# Fitting a nanobody to the helices of a histidine kinase

A glutamate stands among leucines and an alanine on a helical face of our target, a bacterial histidine kinase. A nanobody binding here has to accommodate both a negative charge and its greasy surroundings.

Target sequence: MSSDIPFPAPKTGKVTFTVQKNVADLRTLFHQLNNQLGIILANAELLESRSDRNDVTVRARHIVSSTVEAIALTDSIRDCTGCSGK

Starting nanobody: QVQLQESGGGLVQAGGSLRLSCAASGSISSIFKNGWYRQAPGKQRELLASIITEDNTVYADSVKDRFTISRDNAKNTVYLQINSLKPEDTAVYYCNSYILNPDRTVDEYWGQGTQVTVSS

Predicted structure:
């Protein structure tokens, strides 16, 4: 019985014949996720610092806060999967 | 903790260029994102550029043709190349970093700023 299935994303056709290969795939996915969260954060900060509209600024501030929380959560998930080291 | 120190500011003629540096020191675990901001007297601090990875950058539309952010990870230093400077670029320039700590918290650090003054 393999317990390796949780470490590639769902629905690969691959049996888990290398644990190291699965770890590299997850590291790539975490890197990609962090890049997207960083882009979201940067654009929300642009909205916050450049809008004259209070309703836009308030929404941007909430996006900043939620994105920071998502970054922290993503890293906790990465640590649980054993992909620590960055 | 982490300290950020900007350098490279100064007085420059309109049309000139400067390269700003932001050196990070201290207990640096993982830098998630770096940014450069500026603040002119009586104005709000505004984001100019961010770097998430060496390949991914975000710029304010007003500066994207003139400013370039880059990073040297070996030196924990972020750069802002500022070209074709105009008097309206006169401001204090600040760097910041979002750092992911070992306890899985994210902290934001700011430098003290470096003055850029553009004369006509």
């Amino acid at each position: 019985m393999s317990s390796d299935i949780p470490f590639p994303a769902p629905k690969t056709g691959k049996v888990t014949f290398t644990v190291q290969k699965n770890v590299a795939d997850l590291r790539t996915l975490f890197h990609q996720l962090n890049n997207q969260l960083g882009i979201i954060l940067a654009n929300a900060e642009l909205l916050e610092s450049r809008s004259d509209r209070n309703d836009v600024t308030v929404r941007a501030r909430h996006i900043v806060s939620s994105t920071v929380e998502a970054i922290a959560l993503t890293d906790s998930i990465r640590d649980c999967t054993g992909c620590s080291g960055k | 903790q982490v300290q950020l120190q900007e350098s490279g500011g100064g007085l420059v003629q309109a049309g000139g260029s400067l390269r700003l540096s932001c050196a990070a020191s201290g207990s640096i675990s993982s830098i998630f994102k770096n940014g450069w901001y500026r603040q002119a007297p009586g104005k709000q601090r505004e984001l100019l550029a961010s770097i998430i990875t060496e390949d991914n950058t975000v710029y304010a539309d007003s500066v994207k043709d003139r400013f370039t952010i880059s990073r040297d990870n070996a030196k924990n230093t972020v750069y802002l190349q500022i070209n074709s400077l105009k008097p309206e670029d006169t401001a204090v320039y600040y760097c910041n970093s979002y750092i992911l700590n070992p306890d899985r918290t994210v902290d934001e650090y700011w430098g003290q700023g470096t003055q850029v003054t553009v004369s006509s």

The structures, and every gain, loss or tie reported here, are computational estimates rather than measurements. Numbering runs sequentially along each chain, with no antibody scheme. Each step mutates the nanobody and is compared with the best design so far.

## Step 1: Thr53→Leu

Thr53, in CDR2, grazes the target's His31 and Asn35. Is the leucine variant better, worse or a tie?

Prediction: worse. Leu53 packs on the target's Asn34 and Ile71, and the binder's Glu54 gains a hydrogen bond to His31. These added contacts do not explain the loss.

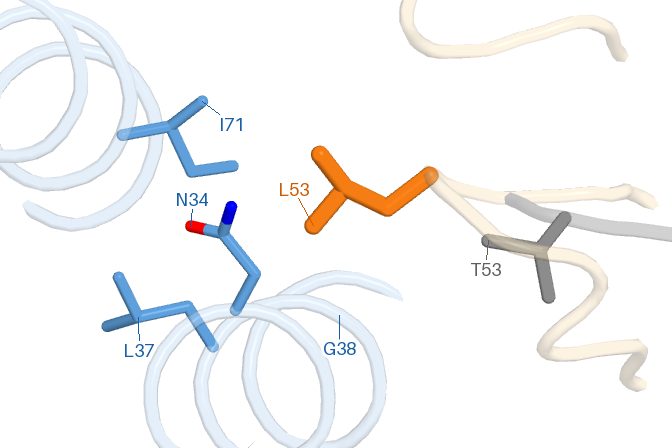
Thr53→Leu near Asn34 and Ile71, with the old binder overlaid on the new pose: old side chain gray, new one orange, target residues blue. Only one of the repeated predictions is pictured each time, with dashes for its possible hydrogen bonds; the description keeps to bonds found in a majority of the models.

## Step 2: Leu100→Phe

Leu100, in CDR3, rests against the target's Asp75. Does phenylalanine make a tighter or a looser binder?

Prediction: tighter. Phe100 keeps Asp75 and reaches Ile71, which the binder's Val106 gives up. The broad ring probably covers this nonpolar spot more fully. We carry it forward.

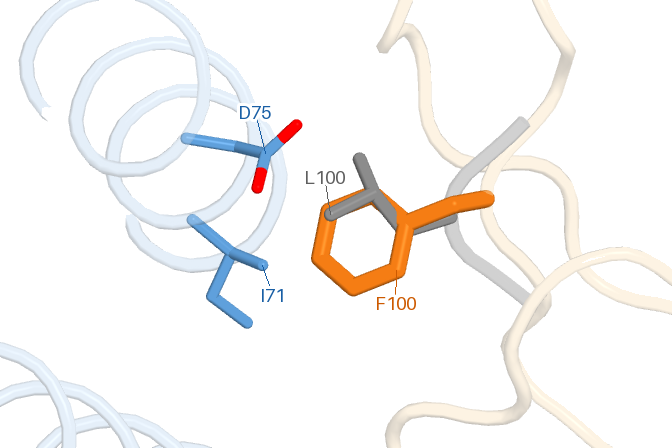
Leu100→Phe beside the target's Ile71 and Asp75.

## Step 3: Asn56→Gln + Phe100→Met + Arg104→Lys

Asn56 brushes the target's Asn35, Phe100 covers Ile71 and Asp75, and Arg104 forms salt bridges with Asp75 and Asp79. Would binding suffer with all three changed?

Prediction: yes, it would. Gln56 packs on Asn35 and Lys104 keeps the bridges, but Met100 loses Ile71. That loss is a plausible cause, though the mutations are tested together. Phe100 stays.

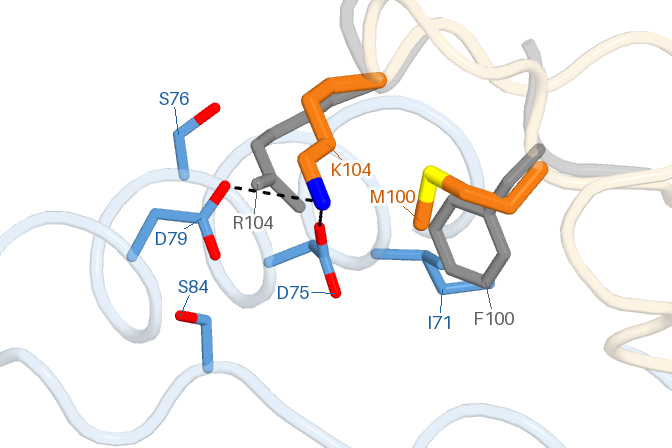
Arg104→Lys and Phe100→Met near the target's Ile71, Asp75 and Asp79.

## Step 4: Phe32→His

Phe32, in CDR1, nestles against the target's Asn34, Leu37, Gly38 and Ile71. Does the nanobody bind better with histidine?

Prediction: no, far worse. The variant has no reliable binding pose. Glycine leaves room on the helix for a ring to lie close, and a smaller, polar one probably suits this largely nonpolar patch poorly.

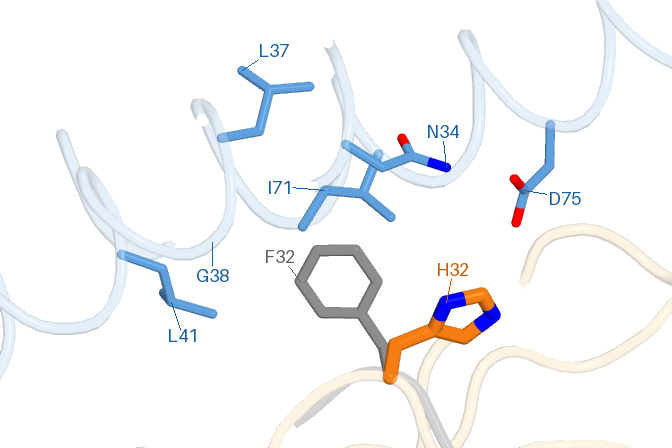
Phe32→His among the target's Asn34, Leu37, Gly38 and Ile71.

## Step 5: Lys33→Arg

Lys33 lies across the target's Leu41 and Ala42 and pairs with Glu45, the glutamate we began with. Is arginine better, worse or a tie?

Prediction: worse. Arg33 keeps the salt bridge but loses the packing. Contacts shift elsewhere too, and the binder's Glu46 loses its bridge to the target's Arg50. Lysine's slim hydrocarbon stem seems to matter alongside its charge.

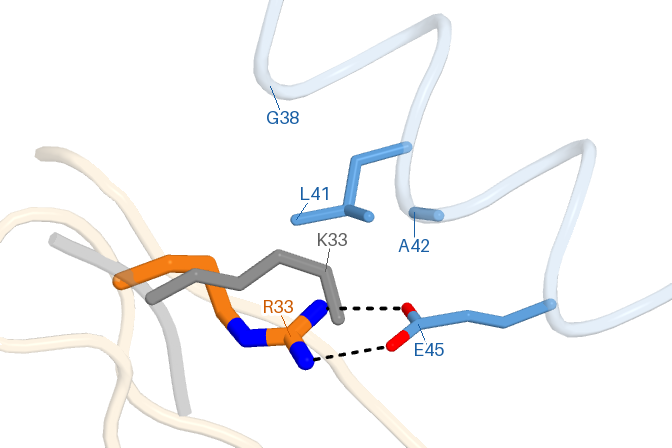
Lys33→Arg near the target's Leu41, Ala42 and Glu45.

## Step 6: Arg104→Thr

Arg104 pairs with the target's Asp75 and Asp79 while sitting near the positive Arg78. Does threonine tighten or loosen binding?

Prediction: neither; affinity is about the same. Thr104 trades the bridges for packing on Asp75 and Ser76 and a hydrogen bond to Ser76. These, with relief from Arg78's repulsion, may offset the loss. We keep Arg104.

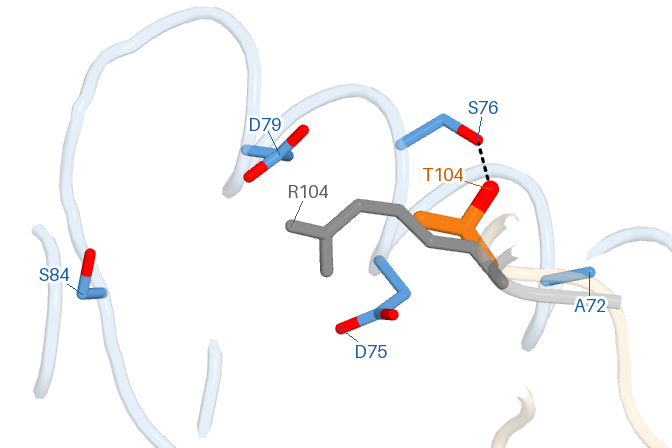
Arg104→Thr near the target's Asp75, Ser76 and Asp79.

## Step 7: Ser50→Arg

Ser50, in CDR2, makes only glancing contact with the target's Ala42 and Glu45. Would arginine hurt binding?

Prediction: yes, badly. No convincing pose emerges. Although Glu45 offers an opposite charge, there is probably too little room for a long side chain.

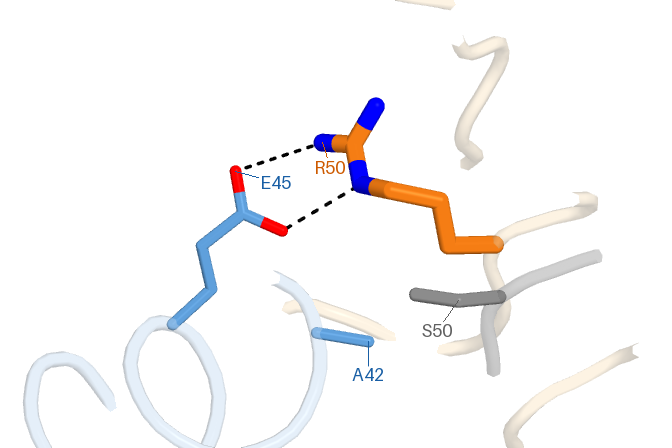
Ser50→Arg beside the target's Ala42 and Glu45.

## Step 8: Phe32→Ser + Ser50→Tyr + Ile52→Val

Phe32 occupies the patch around the target's Gly38, Ile52 also touches that glycine, and Ser50 sits near Ala42. Does this combination bind better?

Prediction: no, much worse, with no dependable pose. Removing the ring at 32 and crowding position 50 would both fit earlier steps, but we cannot divide the blame or judge Val52.

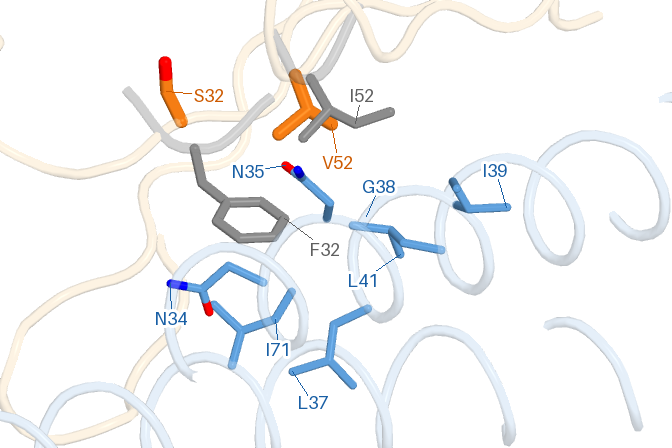
Phe32→Ser and Ile52→Val, overlaid on the earlier pose, near the target's Gly38, Ile39 and Ile71.

## Step 9: Phe100→Glu

Phe100 leans on the target's Ile71 and Asp75. Is glutamate better, worse or a tie?

Prediction: far worse. The complex cannot be modelled with confidence. Glutamate likely gives up nonpolar packing while pushing a negative charge toward Asp75.

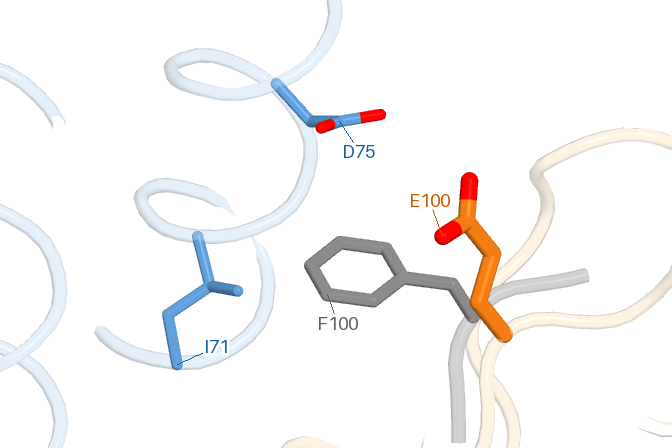
Phe100→Glu, overlaid on the earlier pose, beside the target's Ile71 and Asp75.

## Step 10: Val106→Leu

Val106, in CDR3, touches the target's Val68 and Ala72. Is the leucine variant tighter or looser?

Prediction: tighter. Leu106 packs on Ile71 instead. A few contacts fade elsewhere, including the hydrogen bond from the binder's Tyr37 to Glu45, so the gain may reflect a snugger fit by the longer side chain. Leu106 joins the design.

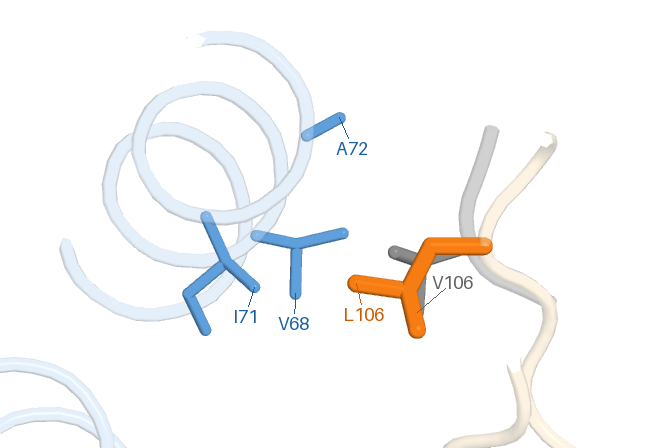
Val106→Leu near the target's Val68, Ile71 and Ala72.

## Step 11: Asn56→Gln

Asn56 skims the target's Asn35 and Ile39. Would binding suffer from glutamine alone?

Prediction: no, it would hold steady. Gln56 packs on Asn35, and either amide seems to suit this polar neighbor. That points suspicion in step 3 toward the other mutations. Asn56 remains.

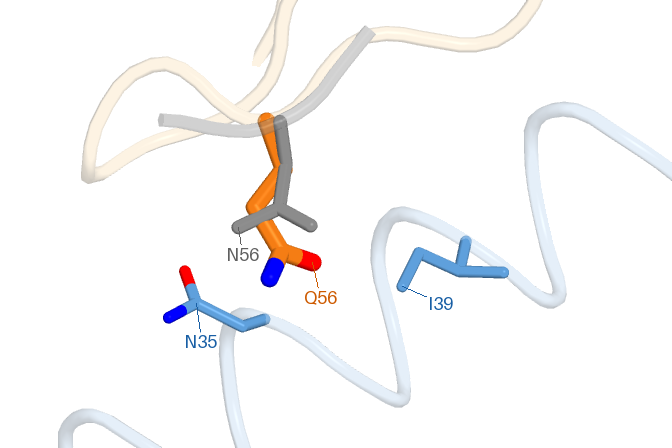
Asn56→Gln near the target's Asn35 and Ile39.

## Step 12: Asp55→Gly

Asp55, in CDR2, has no consistent contact with the target. Does glycine improve binding?

Prediction: no, it is about the same. Gly55 makes no lasting contact either, so the side chain probably contributes little. We leave Asp55 in place.

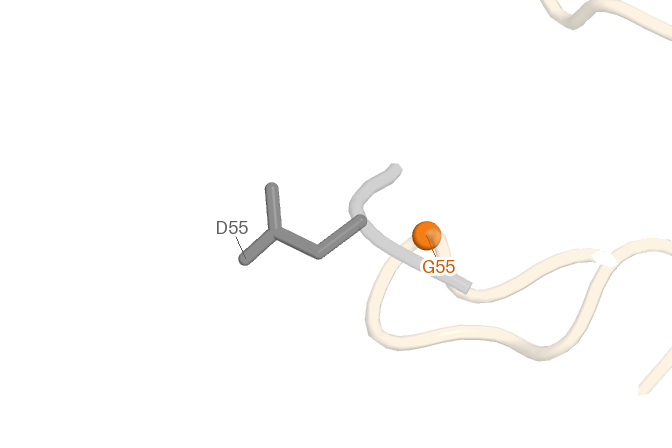
Asp55→Gly, with no target residue close enough to draw.

## Step 13: Ser50→Ile + Phe100→Asp + Leu106→Met

Ser50 lies near the target's Ala42 and Glu45. Phe100 and Leu106 share Ile71, and Phe100 also meets Asp75. Is this variant better, worse or a tie?

Prediction: far worse, without a trustworthy pose. An acid at 100 and bulk at 50 are both suspects, echoing steps 9 and 7. Met106's own effect is unknown.

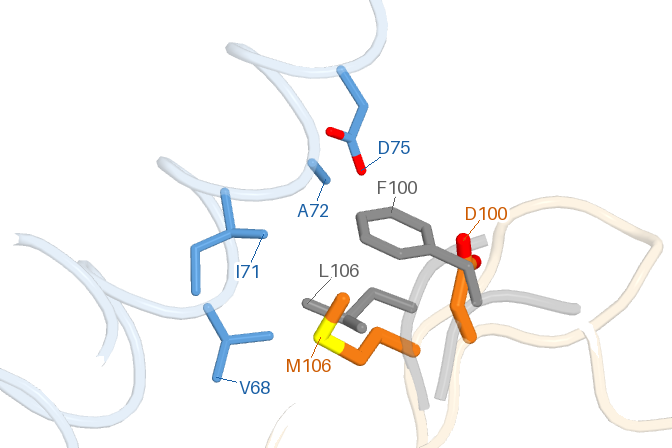
Leu106→Met and Phe100→Asp near the target's Val68, Ile71 and Asp75.

## Step 14: Thr53→Gly + Asp107→Asn + Glu108→Arg

Thr53 grazes the target's His31 and Asn35, Asp107 has no regular partner, and Glu108 sits close to the like-charged Glu45. Tighter or looser?

Prediction: tighter. Arg108 forms a salt bridge with Glu45, while Gly53 and Asn107 make no stable contacts. Turning repulsion into attraction is the likeliest explanation, though no variant isolates it. All three are carried forward.

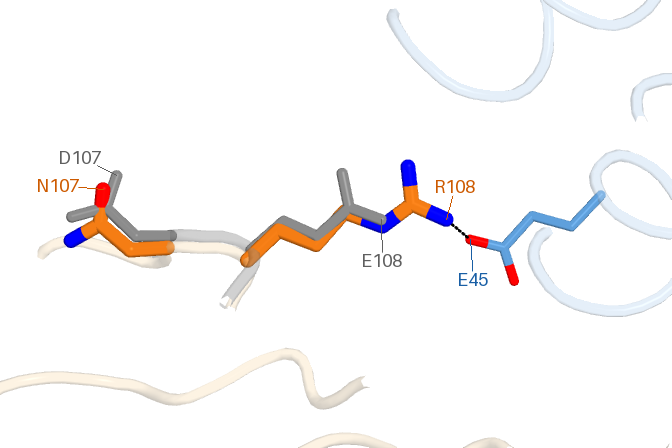
Glu108→Arg and Asp107→Asn, with the target's Glu45.

## Step 15: Lys33→Ile + Tyr59→Val + Arg104→Leu

Lys33 packs on the target's Leu41 and Ala42 and bridges to Glu45. Tyr59 brushes Leu46, and Arg104 pairs with Asp75 and Asp79. Would these replacements harm binding?

Prediction: yes. Ile33 packs on Gly38 and Leu41, Val59 loses touch, and Leu104 only skims the aspartates. The salt bridges from 33 and 104 disappear. Since threonine was tolerated at 104, losing Lys33 may matter more, but that is untested. None is kept.

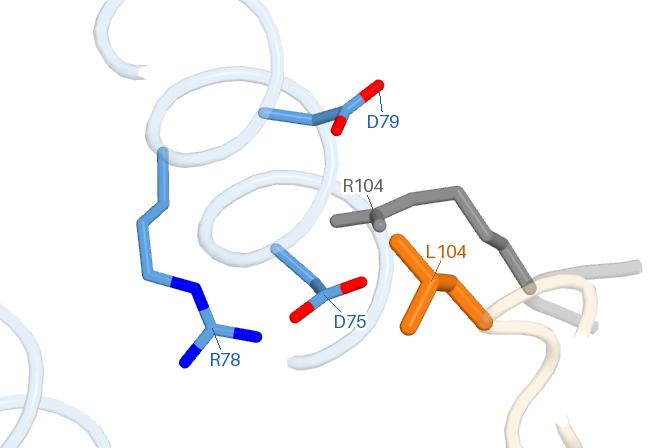
Arg104→Leu near the target's Asp75, Arg78 and Asp79.

## Step 16: Phe32→Trp

Phe32 now rests on the target's Asn34, Gly38 and Ile71. Does tryptophan bind better?

Prediction: no, worse. Trp32 reaches Leu37 and Leu41 but leaves Asn34, and the binder's Asn56 loses a hydrogen bond to Asn35. Taken with the histidine result, this suggests a patch sized for phenylalanine.

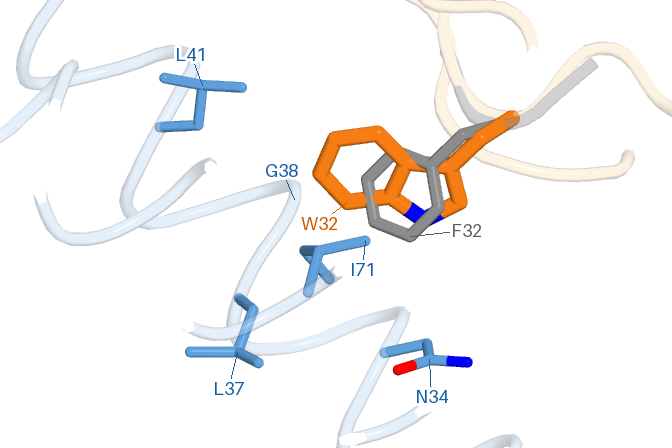
Phe32→Trp among the target's Asn34, Leu37, Gly38, Leu41 and Ile71.

## The resulting design

The best design overall comes from step 14 and carries Thr53→Gly + Leu100→Phe + Val106→Leu + Asp107→Asn + Glu108→Arg. It is predicted to bind far better than the starting nanobody, with a confidently modelled interface.

Final sequence: QVQLQESGGGLVQAGGSLRLSCAASGSISSIFKNGWYRQAPGKQRELLASIIGEDNTVYADSVKDRFTISRDNAKNTVYLQINSLKPEDTAVYYCNSYIFNPDRTLNRYWGQGTQVTVSS

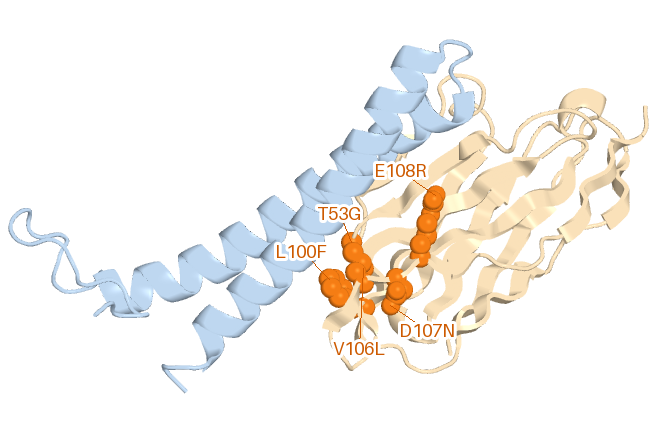
The final complex, with the target pale blue, the nanobody pale orange and the changed side chains as orange spheres.

## What this target wants

The predictions favor well-fitted hydrophobic side chains around the target's Ile71: phenylalanine at binder positions 32 and 100, and leucine at 106. Around Glu45, they favor Lys33, which supplies both packing and charge, and probably Arg108.

Other modelled contacts go untested individually. The binder's Tyr98 hydrogen-bonds to Glu45, its Ile52 covers Gly38 and Ile39, and its framework residues Glu46, Leu47 and Ser62 hold the target's Arg50. Binder positions 55, 56 and 104 tolerate some change.

The predictions argue for keeping position 50 small and avoiding acids at 100, histidine or tryptophan at 32, arginine at 33 and leucine at 53.